# Mutating a minibinder against a bacterial toxin

The target is a bacterial toxin, or possibly one domain of it.

Target sequence: MLDFEEVINADFECSEEKNDWLKRTRRLSFEGAVRHIRQREILDADDHPNQERYPGQVMIVVNIENYAHLVPAVKTGSGYFLKTVIPSRKATRDYLR

Starting minibinder sequence: GSLISLRELAEEVGDLRSYFREDFRELRESGREGRRREVDMMERAFNEYLDEILRRFLRRNPEERNEEFREEFWDLLLVVINLIDDFLEEDDE

Computed backbone of the complex, before any changes:
């Protein structure tokens, strides 16, 4: 399990094209996800169990409007590169219910 | 986490299928005309992969289910995310 305080204060990067995709198709954005992370709505953060195959891969779980979202990311020098934002019914049940 | 049941696995598979169906639809509508067949093949491969996860779950004894299936779901998610992202980068020329 990662240190939540470290994640909350990290630098975040993303693809602008993916961000536009999320806004267009899902009404989600990396800015929104980061805002909730900074506001301490983080529910979990963990390394991928297979770091040999997926070096630096992590999963951040964040509460957005009472629904848990998965934010797969890759560690960078001082933070994380965010890959996407996905709502999860199982995570909502596991972390919020 | 907790032990994943067959019902929970089926729900997760269904949720992923529905979630990425929208991405595949958007790829068809907004992508280059000549690439719609590629998107169809991607979606077919994705759905076959989901079905394979369910088959492997049914073959495993209950004691082996938890961590292996968590990792397999995470792997599937990463594979699909990367596949879509790679497709978008190629389409952006």
């Amino acid at each position: 399990m990662l240190d939540f305080e470290e994640v909350i204060n990290a630098d975040f990067e993303c693809s602008e094209e993916k961000n536009d995709w999320l806004k267009r198709t899902r009404r989600l954005s990396f800015e929104g996800a980061v805002r909730h992370i900074r506001q301490r709505e983080i529910l979990d953060a963990d390394d991928h169990p297979n770091q040999e195959r997926y070096p630096g891969q992590v999963m951040i779980v964040v509460n957005i409007e009472n629904y848990a979202h998965l934010v797969p990311a890759v560690k960078t020098g001082s933070g994380y590169f965010l890959k996407t934002v996905i709502p999860s019914r199982k995570a909502t049940r596991d972390y919020l219910r | 986490g907790s032990l994943i049941s067959l019902r929970e696995l089926a729900e997760e598979v269904g949720d992923l299928r529905s979630y990425f169906r929208e991405d595949f639809r958007e790829l068809r509508e907004s992508g280059r005309e000549g690439r719609r067949r590629e998107v169809d093949m991607m979606e077919r491969a994705f759905n076959e992969y989901l079905d394979e996860i369910l088959r492997r779950f049914l073959r495993r004894n209950p004691e082996e289910r938890n961590e292996e299936f968590r990792e397999e779901f995470w792997d599937l998610l990463l594979v699909v995310i990367n596949l879509i992202d790679d497709f978008l980068e190629e389409d952006d020329e």

All structures and binding outcomes here are computed predictions, not measurements.

## 1. I4W and E26D

With I4W and E26D in the binder, predicted binding weakens. Trp4, in a loop, touches the target's Lys90 just as isoleucine did. In helix 1, the shorter Asp26 keeps glutamate's contacts with the target's Arg24 and Thr25 but no longer reaches Trp21. Binder Tyr19 also lets go of the target's Arg26. Either mutation could be responsible, and the starting sequence remains the working design.

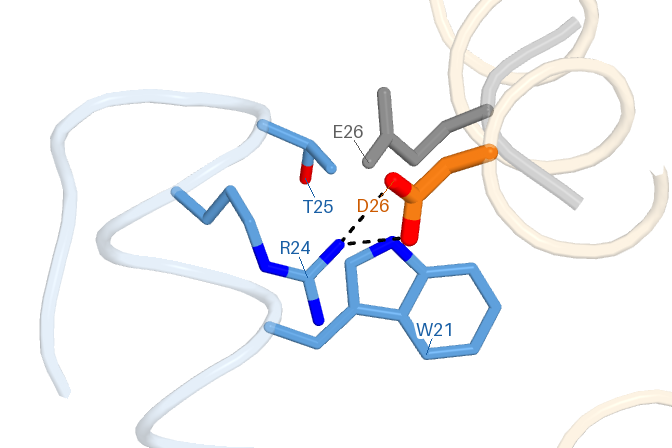
E26D beside target Trp21, Arg24 and Thr25, with the old side chain in gray, the new one in orange and target residues in blue. Throughout, dashed lines are the polar contacts of just the one model drawn; only those that persist from model to model count as bonds in the text.

## 2. D23E

Scoring of D23E against the target places it below the working design in predicted binding. Asp23, in binder helix 1, rests against the target's Trp21 and forms a salt bridge with Arg26. Glutamate keeps both, adding a salt bridge to Lys18 and a hydrogen bond to Trp21. These gains do not explain the decline, and the mutation is dropped.

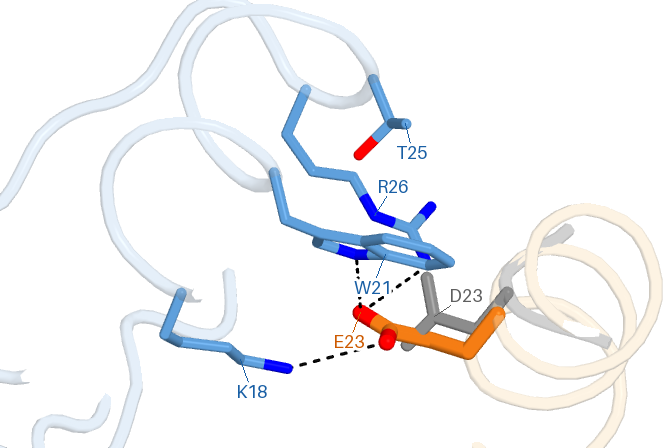
D23E with target Lys18, Trp21, Thr25 and Arg26.

## 3. D75T and L78F

Let's talk about D75T and L78F. Together they help predicted binding. In binder helix 3, Thr75 gives up aspartate's salt bridge to the target's Arg53, while preserving the hydrogen bond to His48 and the contact with Tyr54. Leu78 lay against the target's Tyr54 and Gln57, whereas Phe78 meets Gln57, Pro72 and Ala73. Binder Arg70 also gains a salt bridge to the target's Asp46.

The broad aromatic ring may cover the nonpolar proline and alanine better, but neither mutation is tested alone. Both enter the working design.

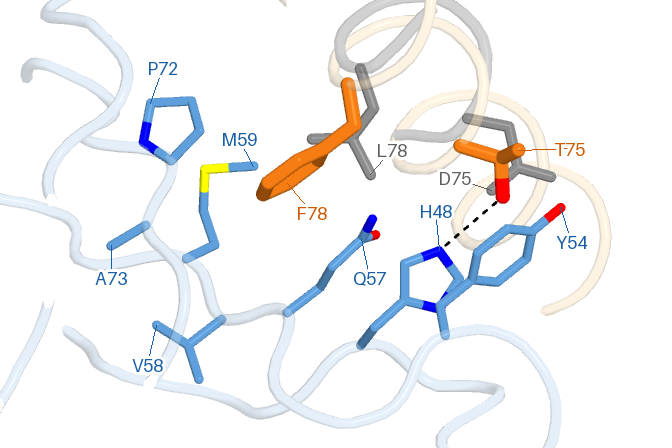
L78F and D75T among target His48, Tyr54, Gln57, Pro72 and Ala73.

## 4. L77W

With L77W, predicted binding weakens sharply. Leu77, in binder helix 3, only grazes the target's Met59, Leu70 and Ile86. Tryptophan makes firmer contact with Ile86, but binder Asp85 and Leu88 stop nestling against the target's Lys18 and Trp21, respectively. The bulky ring may shift the helix out of place, so a lightly touching residue need not mean there is room to fill. Leucine stays.

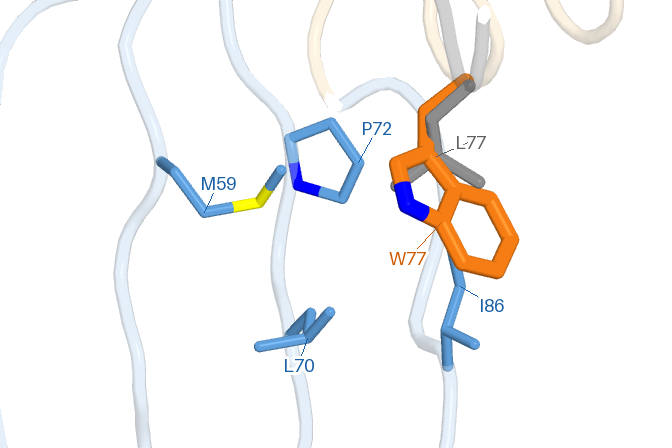
L77W near target Met59, Leu70, Pro72 and Ile86.

## 5. Y19D and R70N

Scoring of Y19D with R70N places the mutant far below the working design in predicted binding. Tyr19, in binder helix 1, lies against the target's Arg26 and Ile86 and makes a backbone hydrogen bond with Arg26. Aspartate merely brushes Pro87. In helix 3, Asn70 loses arginine's salt bridge to the target's Asp46 and only skims Lys90. Losing an aromatic surface or a charge pair could each be costly, and neither mutation is kept.

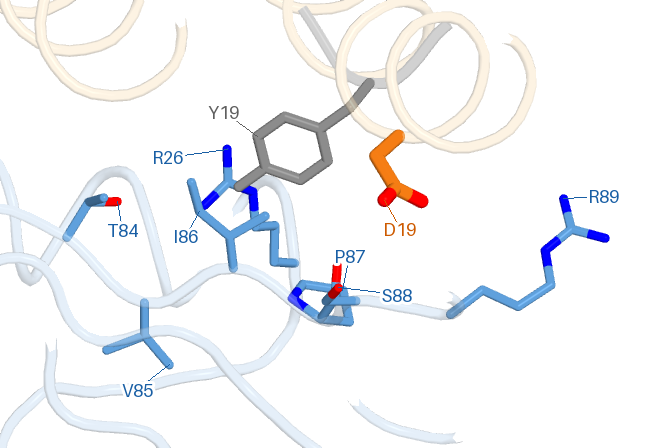
Y19D with target Arg26, Ile86 and Pro87.

## 6. D15G and Y19I

Let's talk about D15G and Y19I. The pair badly hurts predicted binding. Gly15 has no side chain to replace aspartate's salt bridge to the target's Arg89, and glycine also tends to destabilize helices. Ile19 offers nonpolar contact with the target's Ile86 and Pro87 but loses tyrosine's hold on Arg26. The effects of these two changes in binder helix 1 cannot be separated, and both are set aside.

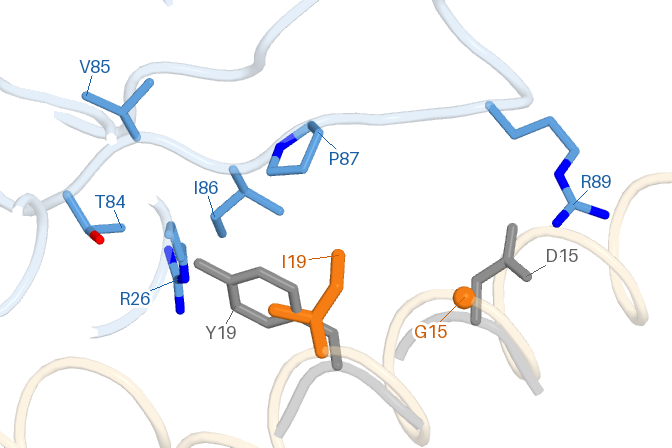
Y19I and D15G near target Arg26, Ile86, Pro87 and Arg89.

## 7. L27V and W74H

With L27V and W74H, modelled binding falls steeply. In binder helix 1, valine is too short to maintain leucine's contact with the target's Trp21. In helix 3, Trp74 spreads across the target's Asp46, Asp47, His48, Pro49 and Met59, while the smaller, more polar histidine makes only a glancing contact with His48. Both mutations remove nonpolar surface from the interface, which plausibly explains their joint cost. The working design is unchanged.

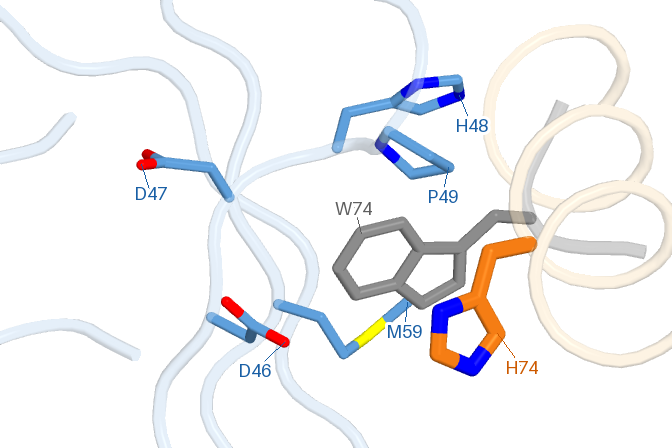
W74H against target Asp46, Asp47, His48, Pro49 and Met59.

## 8. D92E

Scoring of D92E places it about level with the working design in predicted binding. Asp92, in the binder's terminal loop, touches the target's Glu17 despite their shared negative charge. Glutamate loses that touch but remains close. Lengthening the side chain probably leaves any repulsion much the same, and aspartate is retained.

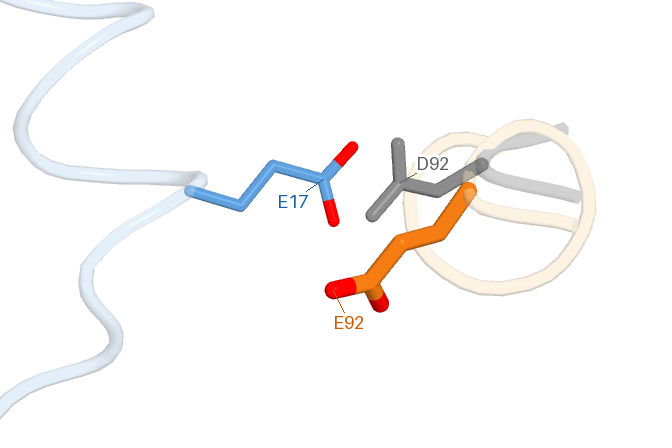
D92E beside target Glu17.

## 9. E89Q

Let's talk about E89Q. It leaves predicted binding essentially unchanged. Glu89, toward the end of binder helix 3, has only marginal contact with the target's Glu17, as does glutamine. Removing a negative charge near another can help in principle, but this pair may be too loosely associated to matter. The mutation is not carried forward.

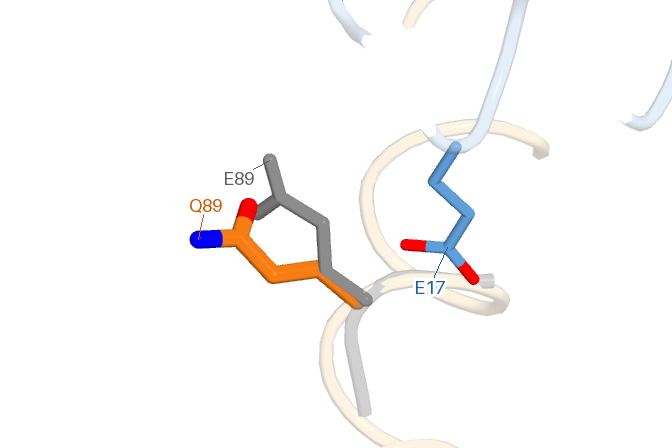
E89Q beside target Glu17.

## 10. E11G and L77D

With E11G and L77D, predicted binding weakens greatly. The mutant has no reliably modelled position on the target, so its contacts cannot be read. Gly11 removes the helix 1 carboxylate that paired with the target's Arg93. Asp77 would put a charge where leucine sat near the target's nonpolar Met59, Leu70 and Ile86, an environment that may suit it poorly. Either could disrupt the complex, and neither is adopted.

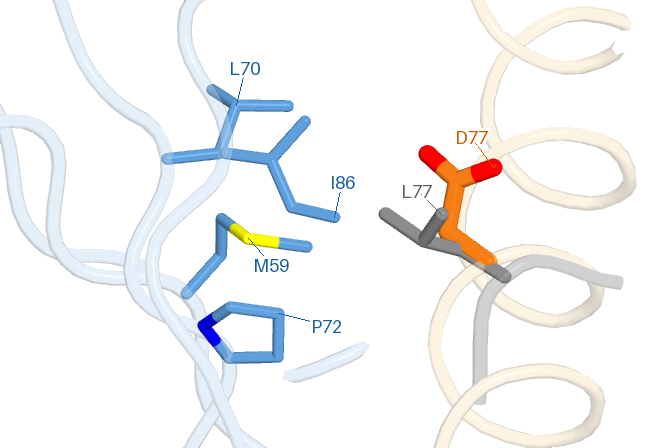
L77D laid onto the earlier design's pose, with target Met59, Leu70, Pro72 and Ile86.

## 11. Y19Q

Scoring of Y19Q puts its predicted binding far below that of the working design. Glutamine still touches the target's Arg26 but loses the backbone hydrogen bond and the contact with Ile86. This mutant isolates binder position 19, which previously changed only alongside other residues. Aspartate, isoleucine and glutamine all fail to span Arg26 and Ile86, suggesting that tyrosine's ring is valuable because it meets both. Tyr19 remains.

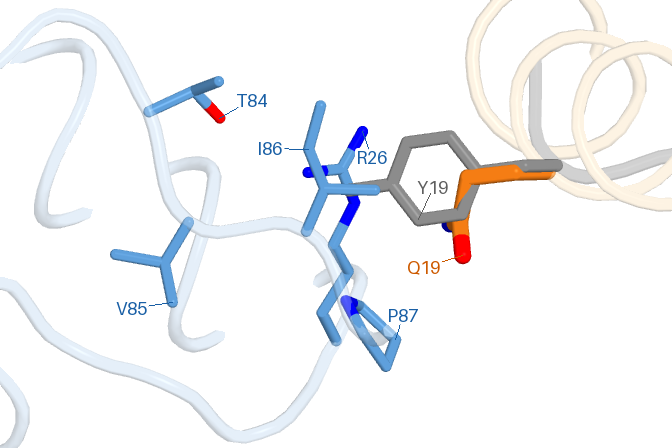
Y19Q with target Arg26, Thr84, Val85, Ile86 and Pro87.

## 12. D85N

Let's talk about D85N. It improves predicted binding. Asp85, in binder helix 3, forms salt bridges with the target's Lys18 and Lys83. Asparagine stays against Lys18 and replaces those charge pairs with hydrogen bonds to Lys18 and the backbone of Lys83.

Unlike a carboxylate, an amide can donate hydrogen bonds as well as accept them, and it costs less to remove from water. Those properties may outweigh the lost salt bridges. D85N joins D75T and L78F in the working design.

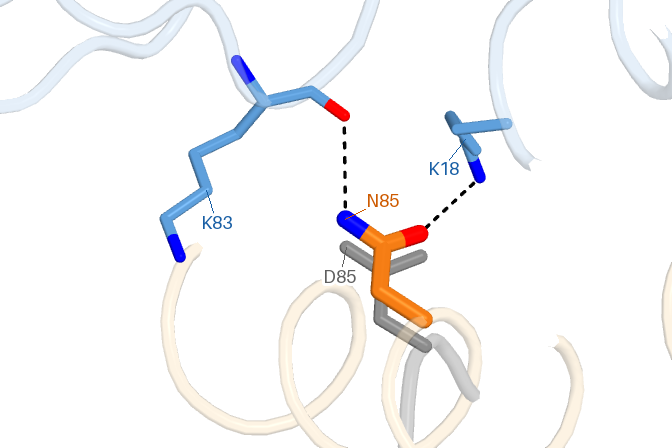
D85N with target Lys18 and Lys83.

## 13. D23E

With D23E, now in the updated working design, predicted binding weakens. Glutamate again keeps aspartate's salt bridge to the target's Arg26 and adds bonds to Lys18 and Trp21. The contacts still do not account for the result, though fixing a longer, more flexible side chain in place may carry a cost. Binder Asp23, favored in both backgrounds, stays.

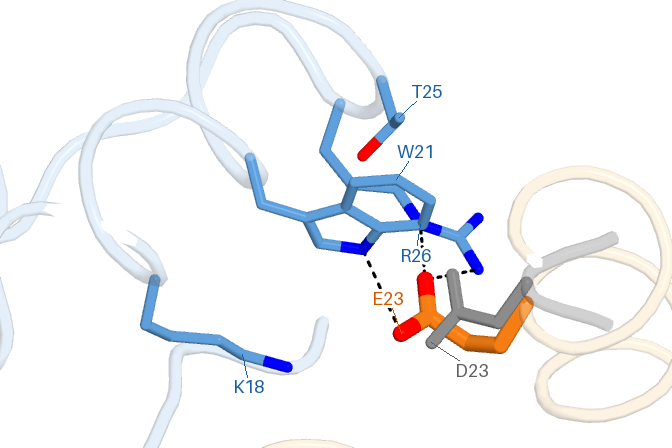
D23E in the updated design, with target Lys18, Trp21, Thr25 and Arg26.

## 14. W74S and I81E

Scoring of W74S with I81E places the mutant well below the working design, a large predicted loss. Of tryptophan's broad footprint on the target, Ser74 retains only His48. Ile81, also in binder helix 3, sits against the target's Pro72, Lys83 and Thr84. Glutamate keeps only Thr84, adding a hydrogen bond to it and salt bridges to Lys18 and Arg26.

The new polar bonds apparently cannot compensate for the lost packing. As with W74H, shrinking Trp74 accompanies a steep decline, although neither mutant isolates it. Both mutations are discarded.

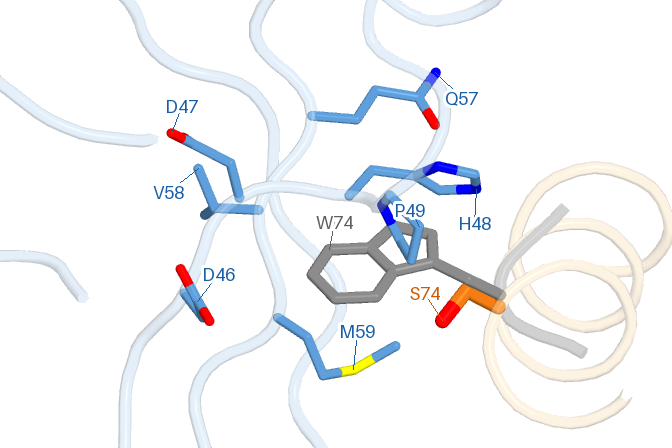
W74S against target Asp46, Asp47, His48, Pro49, Val58 and Met59.

## 15. E12Y and L88V

Let's talk about E12Y and L88V. Predicted binding holds roughly steady. Tyr12, in binder helix 1, leans on the target's Lys90 as glutamate did. Val88, in helix 3, preserves leucine's contact with the target's Trp21 and also touches Glu17. Both positions keep their partners, which may explain the tolerance, though opposing effects could also cancel. The working design keeps Glu12 and Leu88.

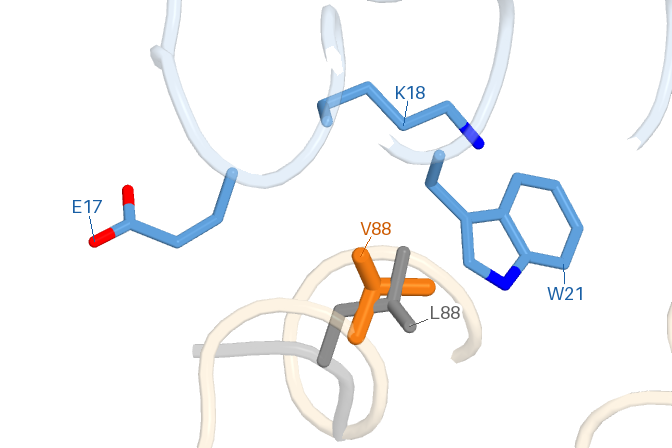
L88V near target Glu17, Lys18 and Trp21.

## 16. L88R

With L88R, predicted binding drops sharply. Like valine, arginine touches the target's Trp21 and Glu17, but it also brings a positive charge close to Lys18. Binder Asn85 loses its hydrogen bond to that lysine, and binder Leu27 comes away from Trp21. Charge repulsion and extra length probably disturb a site that accommodates compact nonpolar residues. Leucine is retained.

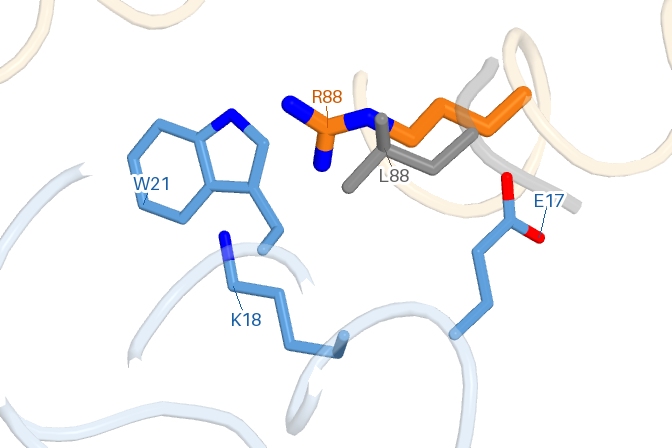
L88R near target Glu17, Lys18 and Trp21.

## What the target favors

The best design overall carries D75T, L78F and D85N. It is predicted to bind better than the starting design, with a confidently modelled interface.

Final minibinder sequence: GSLISLRELAEEVGDLRSYFREDFRELRESGREGRRREVDMMERAFNEYLDEILRRFLRRNPEERNEEFREEFWTLLFVVINLINDFLEEDDE

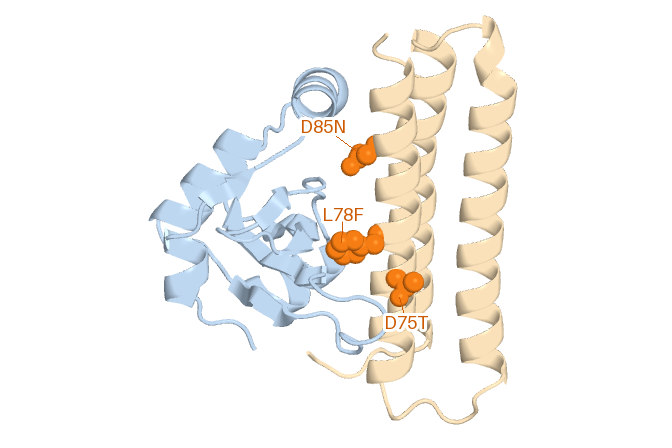
The whole final complex, with the target in pale blue, the binder in pale orange and the side chains that differ from the start as orange spheres.

The predictions favor aromatic residues on both binding helices. Binder Tyr19, spanning the target's Arg26 and Ile86, has direct support from a single mutation. Trp74, covering the target's Asp46 to Pro49 and Met59, is supported by double mutants. So is Phe78, against the target's Pro72 and Ala73, which is favored together with Thr75 beside His48.

Around these, the models prefer moderately sized nonpolar side chains: leucine at binder position 77, and leucine or perhaps valine at 88, facing the target's Trp21. Binder Leu27 and Ile81 also contribute packing, though neither is tested alone.

Among polar binder residues, the predictions favor a neutral amide at 85, beside the target's Lys18 and Lys83, and the shorter acid at 23, paired with Arg26. Binder Glu11, Asp15 and Arg70 meet opposite charges on the target, but their individual worth is unresolved. The conservative changes at binder positions 89 and 92 make little difference.

The models argue against replacing Tyr19, shrinking Trp74, adding bulk or probably charge at 77, and bringing a positive charge near the target's Lys18 from position 88. Extra salt bridges alone are no guarantee of better predicted binding to this toxin.